# Nanobody edits against a Fusarium integral membrane protein

The starting design is a nanobody (VHH) of 113 residues, modelled against an integral membrane protein from Fusarium, or possibly a single domain of it. Every structure and binding effect described here is computed, and none is measured.

Target sequence: MNENILHYGNQLIALVPGLIGLNLLVRPEATLQQMEYIIPSEPKARQLTRGLARVYGIRNVVIGSIGLNLSLTRDPKLINMIYLGGLAMCVTDGIVAKSVIGHGEWLHWVFAPICIAGVAANYYLS

Starting nanobody: QVQLQESGGGLVQAGGSLRLSCAASGNDSGSHSMGWYRQAPGKEREFVAAINGAGNTDYADSVKGRFTISRDNAKNTVYLQMNSLKPEDTAVYYCASYGFGYWGQGTQVTVSS

Predicted complex (target, then binder):
Amino acid sequence: MNENILHYGNQLIALVPGLIGLNLLVRPEATLQQMEYIIPSEPKARQLTRGLARVYGIRNVVIGSIGLNLSLTRDPKLINMIYLGGLAMCVTDGIVAKSVIGHGEWLHWVFAPICIAGVAANYYLS
Amino acid sequence: QVQLQESGGGLVQAGGSLRLSCAASGNDSGSHSMGWYRQAPGKEREFVAAINGAGNTDYADSVKGRFTISRDNAKNTVYLQMNSLKPEDTAVYYCASYGFGYWGQGTQVTVSS
Repeated sequence: MNENILHYGNQLIALVPGLIGLNLLVRPEATLQQMEYIIPSEPKARQLTRGLARVYGIRNVVIGSIGLNLSLTRDPKLINMIYLGGLAMCVTDGIVAKSVIGHGEWLHWVFAPICIAGVAANYYLS
Repeated sequence: QVQLQESGGGLVQAGGSLRLSCAASGNDSGSHSMGWYRQAPGKEREFVAAINGAGNTDYADSVKGRFTISRDNAKNTVYLQMNSLKPEDTAVYYCASYGFGYWGQGTQVTVSS
């Protein structure tokens, strides 16, 4: 694989959680609805839901920022830590989507083979 | 792309019942979250009810105990059973698909006293 193609691919993968995180910070309810969550009408539950969405959002921004910076090092050990963390995240997110929403688990689980491929590619080519 | 088609609206006397249907076409393989909204003349569109793929629901206070949302995943159809209808329930009823934000064309419900 061309070294530059892998490098840009690693950066692109890091941007995904960051962009989702920014949306959760700016438009927490709209973003959750796009993820197919029902926003409760009861005011205290709604306030809690918005708060948790923003807590989720900033964590995604931080993970995306760290991932982007580590991808710039071109150090396969550091980059693989991001992909392994991403694997744990996407598996967990899919379980949550299936249990809470009853739908959308595969929108998260599709990233599992991508993370595995990223680890293999960064290990093999470096 | 998803298309949503509402049906089941009409004229009914106060205290009566109607069942609205929202059929989705252009599916993926999953059970999407769906909502019902309504808009009366001169008023803003308001939330009525929602249901997700796990069967969890939420209702506006104004319809709790009178309206029931349900779904038939085999038919990709969501229903709104409206009981004990009041003149205040008169509106155009819209279904919406969460996720991509598709809306149906609307169906008129008119409740006469």

Numbering runs sequentially along each chain and follows no antibody scheme. The nanobody sits across two stretches of the target, Q33 to S41 and K98 to H103, each running from a helix into a loop.

In CDR1, H32 lies against target E36 and H103 and hydrogen-bonds to both, while S33 also bonds to E36. In CDR2, A50 and N52 cover target I38, and N52 touches I101 as well. N52 and N56 bond to the backbone of target V100, G53 and A54 pair backbone to backbone with I101, and D58 meets P40 and S41. In CDR3, Y98 rests on target I38 and G99 makes a backbone hydrogen bond with Q33.

Each variant is made from, and compared with, the best design so far, called the incumbent. Edits always refer to nanobody residues.

## H32Q

The verdict on H32Q is reduced predicted binding. The CDR1 histidine bridges target E36 and H103, whereas the glutamine variant cannot be placed reliably on the target. Glutamine can still hydrogen-bond, but its neutral amide may be a poor substitute for the ring between these partners. The starting design remains the incumbent.

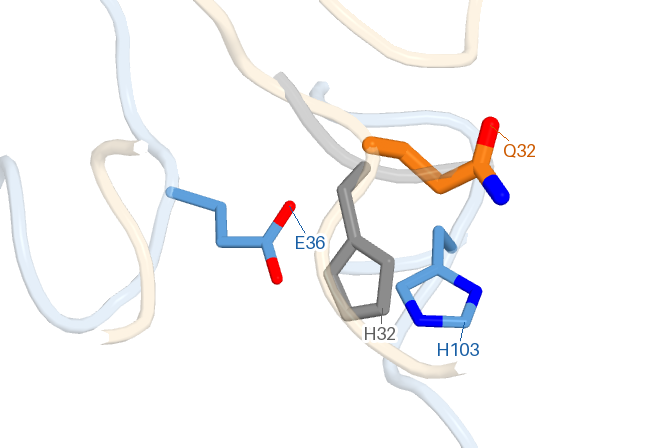
H32Q beside target E36 and H103, with the old side chain in gray, the new one in orange and target residues in blue. Here and below, any dashes link polar atoms that lie close in one sampled model; the text goes by what most predictions agree on, which may be fewer bonds.

## G99I

Under G99I, binding to the target is predicted to be worse. The CDR3 glycine's backbone hydrogen bond with target Q33 disappears, and the isoleucine leans on Q34 and E36 instead. Nanobody Y59 also gains a backbone bond to target S41. These additions apparently do not make up for the close backbone approach that glycine allows, and the edit is dropped.

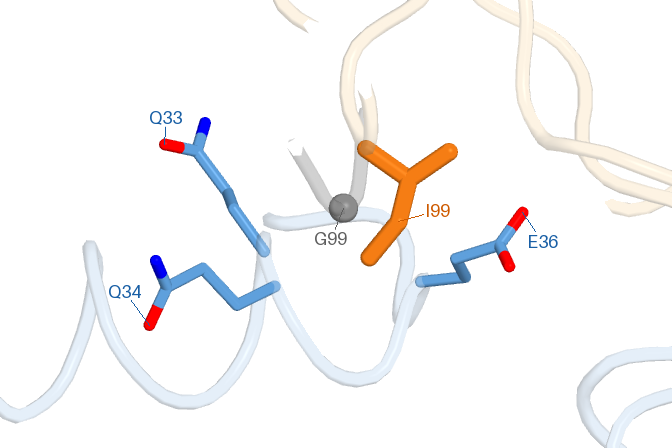
G99I with target Q33, Q34 and E36.

## H32N

For H32N against the target, the prediction is strongly unfavorable. No dependable binding arrangement emerges to replace the one in which histidine holds target E36 and H103. Asparagine offers the same amide as glutamine on a shorter arm, so it may be even less able to span the pair. H32 stays.

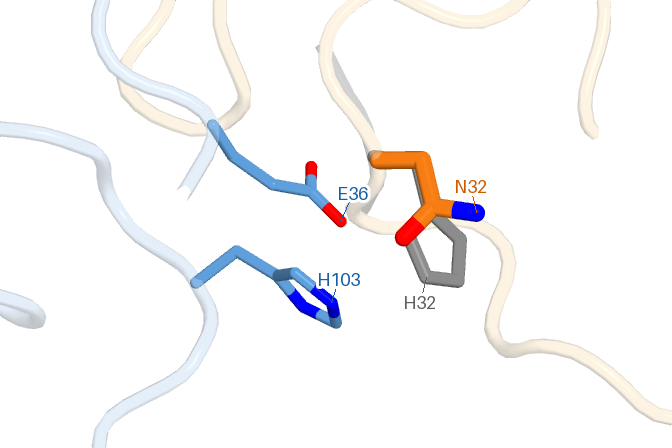
H32N laid onto the earlier design's pose, with target E36 and H103.

## A54P

A54P gives a much worse binder in the model. The CDR2 alanine pairs its backbone with that of target I101, and with proline the position of the whole nanobody becomes uncertain. Proline lacks a backbone NH and restricts the shape of a loop, either of which could disrupt that pairing. The incumbent is unchanged.

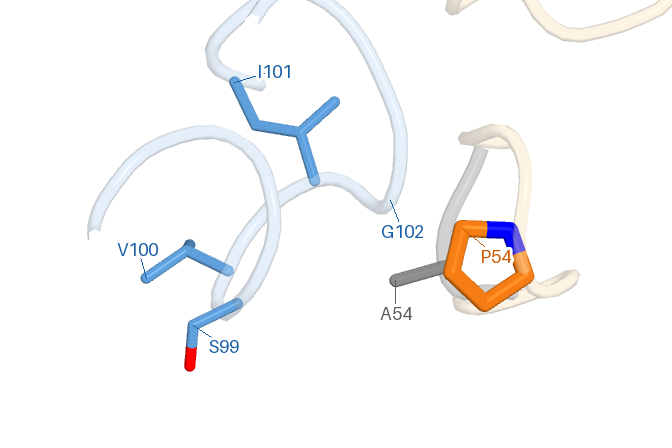
A54P with target S99, V100, I101 and G102.

## G99T

Predicted binding to the target after G99T is sharply reduced. Glycine bonds to the backbone of target Q33, while the threonine variant has no well-defined placement. Threonine and isoleucine both branch next to the backbone, which suggests that this spot has little room for such side chains or needs glycine's flexibility. The contacts do not explain why threonine fares worse, and G99 is retained.

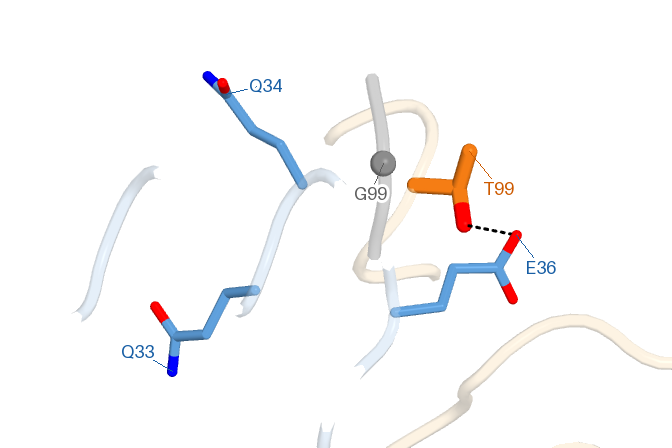
G99T with target Q33, Q34 and E36.

## A54D

A54D is expected to weaken the complex with the target greatly. Aspartate keeps the NH that proline lacks, yet the model again finds no trustworthy arrangement in place of alanine's pairing with target I101. This position faces the end of a target helix, where exposed carbonyl oxygens would plausibly repel a negative charge. The edit is discarded.

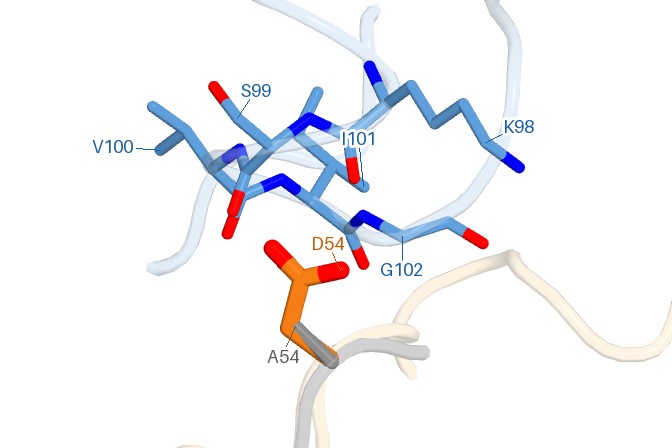
A54D laid onto the earlier design's pose, with target K98 through G102.

## G53E

The verdict on G53E is a large drop in predicted binding. G53 also pairs with the backbone of target I101, and the glutamate variant fails to settle convincingly on the target. A long acidic side chain could crowd this close approach or repel nearby target E36, though these possibilities cannot be separated. G53 stays.

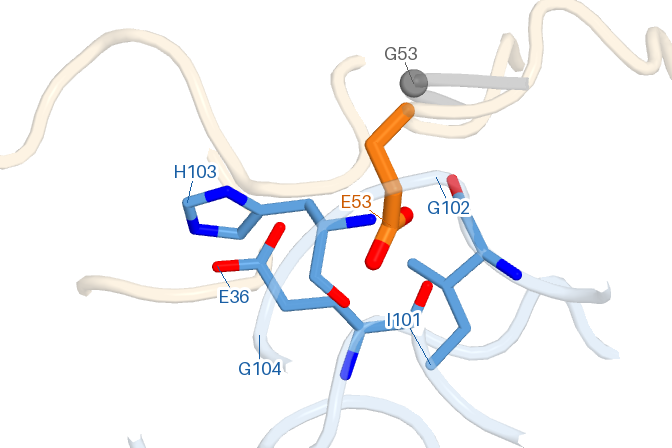
G53E laid onto the earlier design's pose, with target E36 and I101 through G104.

## H32R

Under H32R, modelled binding to the target is better. Histidine's hydrogen bonds to target E36 and H103 give way to a salt bridge with E36, and the arginine still lies against H103. Its length and positive charge seem to suit a site with an acid on one side and a ring on the other, in a way that neither neutral amide does. This variant becomes the incumbent.

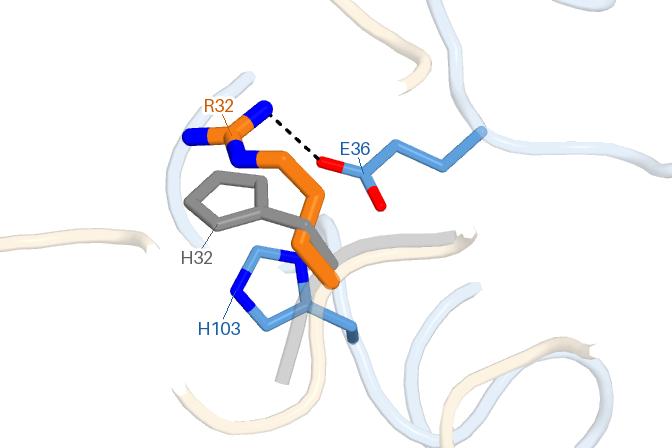
H32R with target E36 and H103.

## S33T

For S33T against the target, the prediction is favorable. Threonine preserves serine's contacts with target E36, including the hydrogen bond to its backbone, and also reaches I38. The likely benefit is a methyl group added beside a hydrophobic residue without sacrificing the hydroxyl.

Elsewhere, nanobody S31 comes against target H103, and D58 gains contact with I38 while Y98 loses it. The incumbent now carries H32R+S33T.

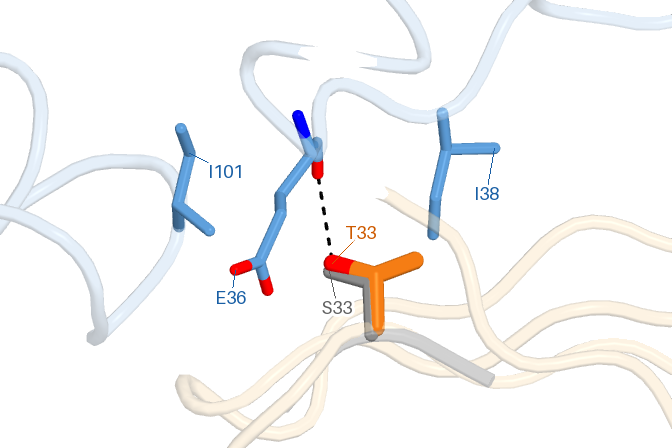
S33T with target E36, I38 and I101.

## T33N

T33N makes a far worse binder, by prediction. Threonine bonds to target E36 and nestles against I38, but the asparagine variant yields no credible complex. Its larger, more polar end probably cannot reproduce the hydroxyl's geometry and offers little to a hydrophobic neighbor. T33 is kept.

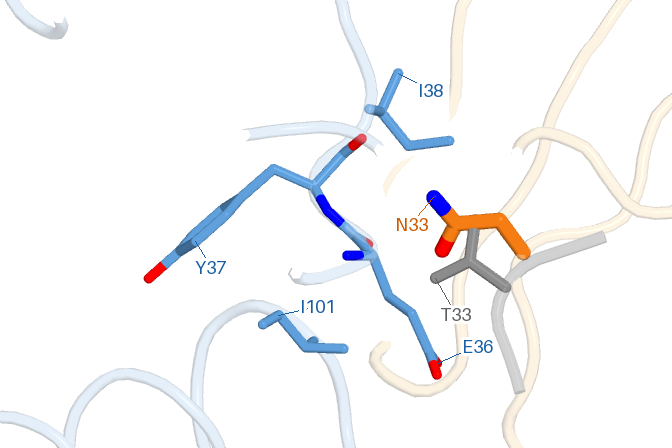
T33N with target E36, Y37, I38 and I101.

## S29H

Computed binding to the target after S29H is about the same. Neither serine nor histidine makes a persistent target contact from this part of CDR1. The side chain appears to lie outside the interface, where its chemistry matters little. The edit is not carried forward.

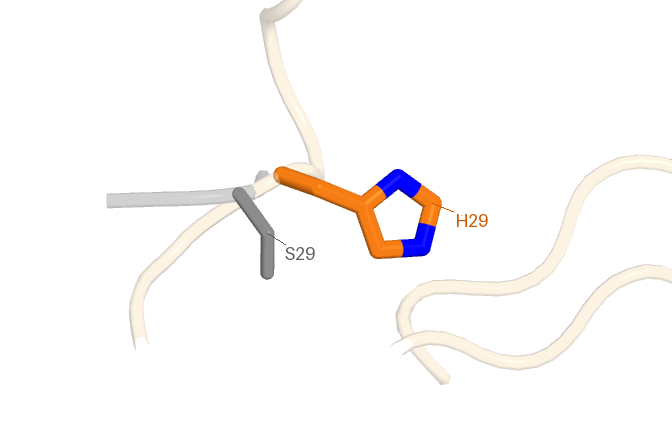
S29H, with no target residue close enough to be drawn.

## A54N

A54N is expected to strengthen the complex with the target. Asparagine retains alanine's backbone pairing with target I101, rests against that residue, and adds hydrogen bonds to the backbone of target S99 and V100. Its amide can donate to carbonyls at the helix end, which the similarly sized aspartate normally cannot. That difference offers a likely reason for their opposite outcomes.

Nanobody Y98 also gains contact with target Y37. S31 loses its contact with target H103, and T33 loses the bond from its own backbone to E36 while keeping the one to E36's backbone. The incumbent becomes H32R+S33T+A54N.

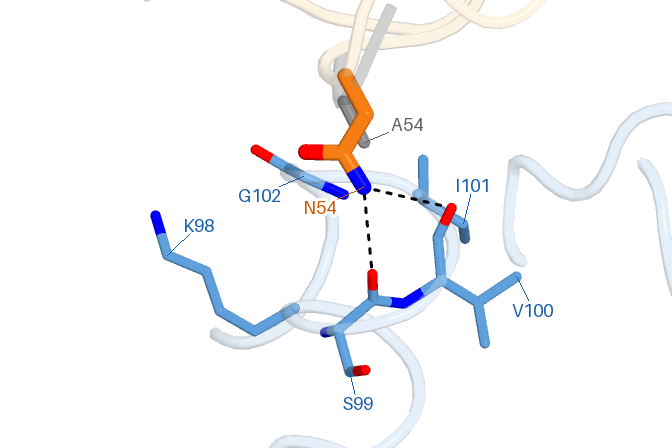
A54N with target K98 through G102.

## T33Y

The verdict on T33Y is greatly reduced predicted binding. Threonine fits against target E36 and I38, whereas tyrosine leaves the nanobody without a reliable position. Tyrosine has a hydroxyl too, but carries it at the far end of a bulky ring. Together with the asparagine result, this suggests a tight space that suits a hydroxyl close to the backbone. The incumbent stands.

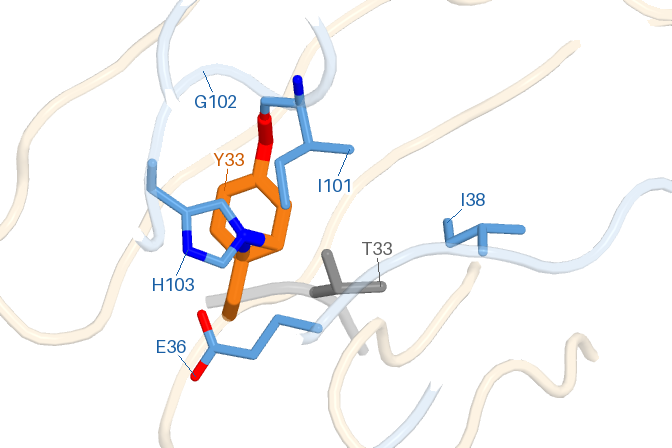
T33Y with target E36, I38, I101, G102 and H103.

## S29H revisited

Under S29H, now with N54 present, predicted binding is essentially unaffected. Serine only grazes target H103 in this incumbent, and histidine forms no lasting contact. Losing so marginal an interaction seems to cost little, and S29 is left in place.

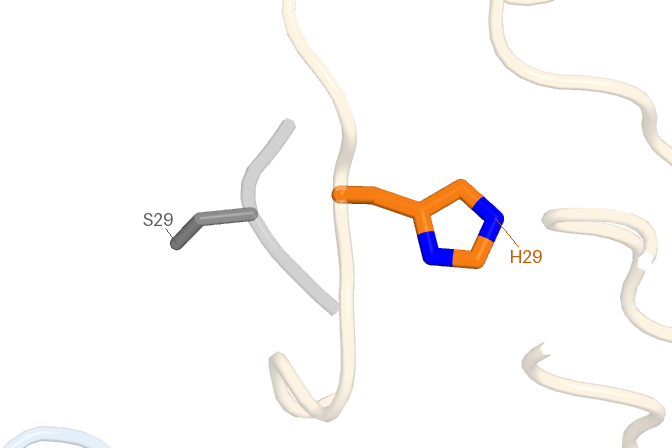
S29H with the old binder laid onto the new pose and no target residue close enough to be drawn.

## I51P

For I51P against the target, the prediction is highly unfavorable. The isoleucine merely brushes target I38, yet the proline variant has no dependable bound arrangement. The lost contact is too slight to explain this. More likely, proline distorts the strand leading into CDR2 and displaces N52, G53 and N54, which all bond to the target backbone. I51 stays.

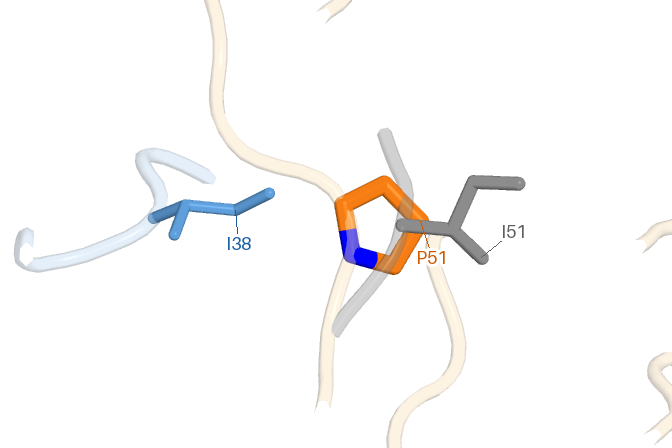
I51P laid onto the earlier design's pose, with target I38.

## R32Y

R32Y produces a much poorer binder in the model. Arginine's salt bridge with target E36 and its contact with H103 are lost. The nanobody sits differently on the target, with the tyrosine just skimming Q33. A ring alone is evidently insufficient here: tyrosine is larger than histidine and lacks arginine's charge, so it may suit neither way of engaging E36. R32 is retained.

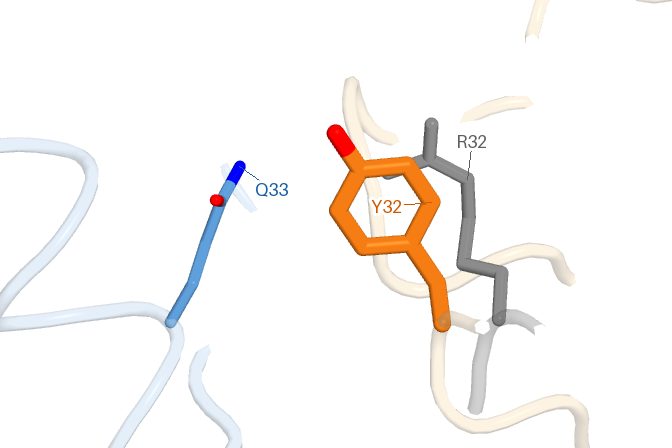
R32Y with the old binder laid onto the new pose, showing target Q33.

## D58Y

Predicted binding to the target after D58Y is far weaker. Aspartate lies against target I38, P40 and S41 and hydrogen-bonds to the side chain and backbone of S41. Tyrosine gives up all of this and touches target H103 instead.

Nanobody N52 loses its hold on target I38 and V100, Y98 moves from Y37 to I38, and T33 gains a hydrogen bond to E36. The ring seems both to remove a polar anchor and to rearrange the interface around it. The edit is dropped.

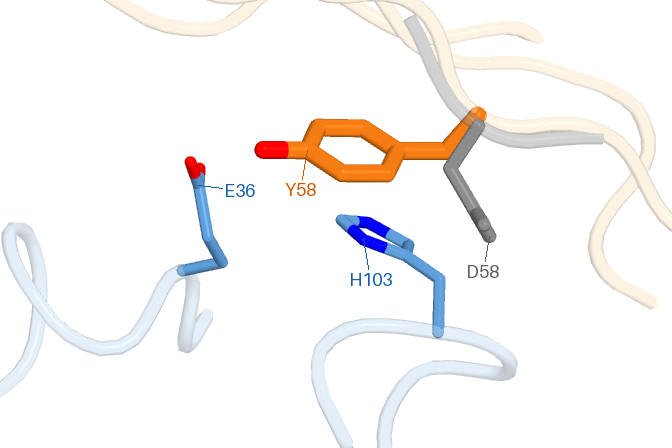
D58Y with the old binder laid onto the new pose, showing target E36 and H103.

## D58G

D58G is expected to weaken the complex with the target, though less severely than D58Y. Glycine loses aspartate's contacts with target P40 and S41 and keeps only a faint one with I38. Nanobody S31 regains target H103 and T33 recovers its backbone bond to E36, but these do not compensate. Since glycine adds no bulk, the result suggests that aspartate's own interactions matter. D58 stays.

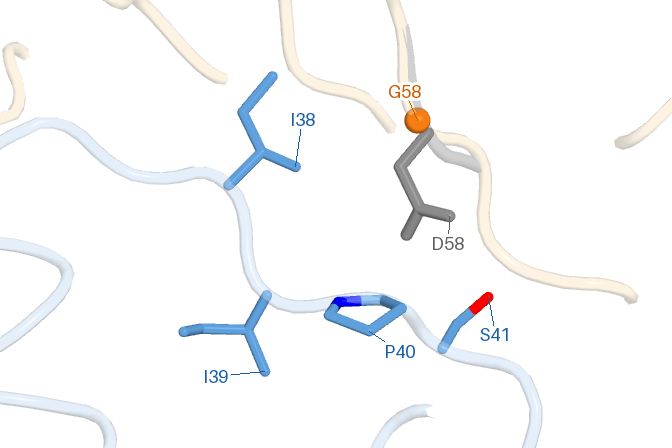
D58G with target I38, I39, P40 and S41.

## The final design

The best design overall is H32R+S33T+A54N. It is predicted to bind far better than the starting nanobody, and its interface is modelled with confidence.

Final nanobody: QVQLQESGGGLVQAGGSLRLSCAASGNDSGSRTMGWYRQAPGKEREFVAAINGNGNTDYADSVKGRFTISRDNAKNTVYLQMNSLKPEDTAVYYCASYGFGYWGQGTQVTVSS

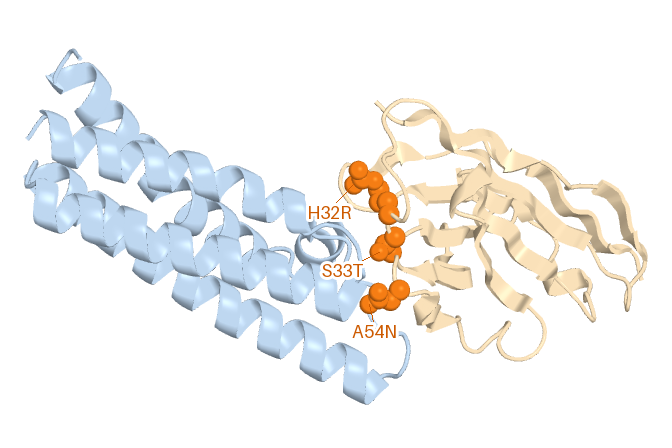
The whole final complex, with the target in pale blue, the nanobody in pale orange and the side chains that differ from the start as orange spheres.

## What this target wants

The predictions favor a binder that engages both target stretches with closely fitted side chains. In CDR1, position 32 does best with a long positive residue, arginine, which pairs with target E36 and lies against H103. Position 33 favors a small hydroxyl-bearing residue, with threonine bonding to the backbone of E36 while touching I38.

In CDR2, the favored residue at 54 is asparagine, a neutral hydrogen-bond donor for the target backbone at S99 and V100. At 58 it is aspartate, which anchors target S41. Glycines at 53 and 99 allow backbone pairing with target I101 and Q33. A50 and N52 cover target I38, and Y98 rests against Q33, E36 and Y37, although these nanobody positions are not tested by any edit.

The predictions argue against proline at 51 or 54, acids at 53 or 54, and branched side chains at 99. They also disfavor neutral amides or tyrosine at 32, asparagine or tyrosine at 33, and tyrosine or glycine at 58. Histidine at 29, outside the main interface, brings no predicted benefit.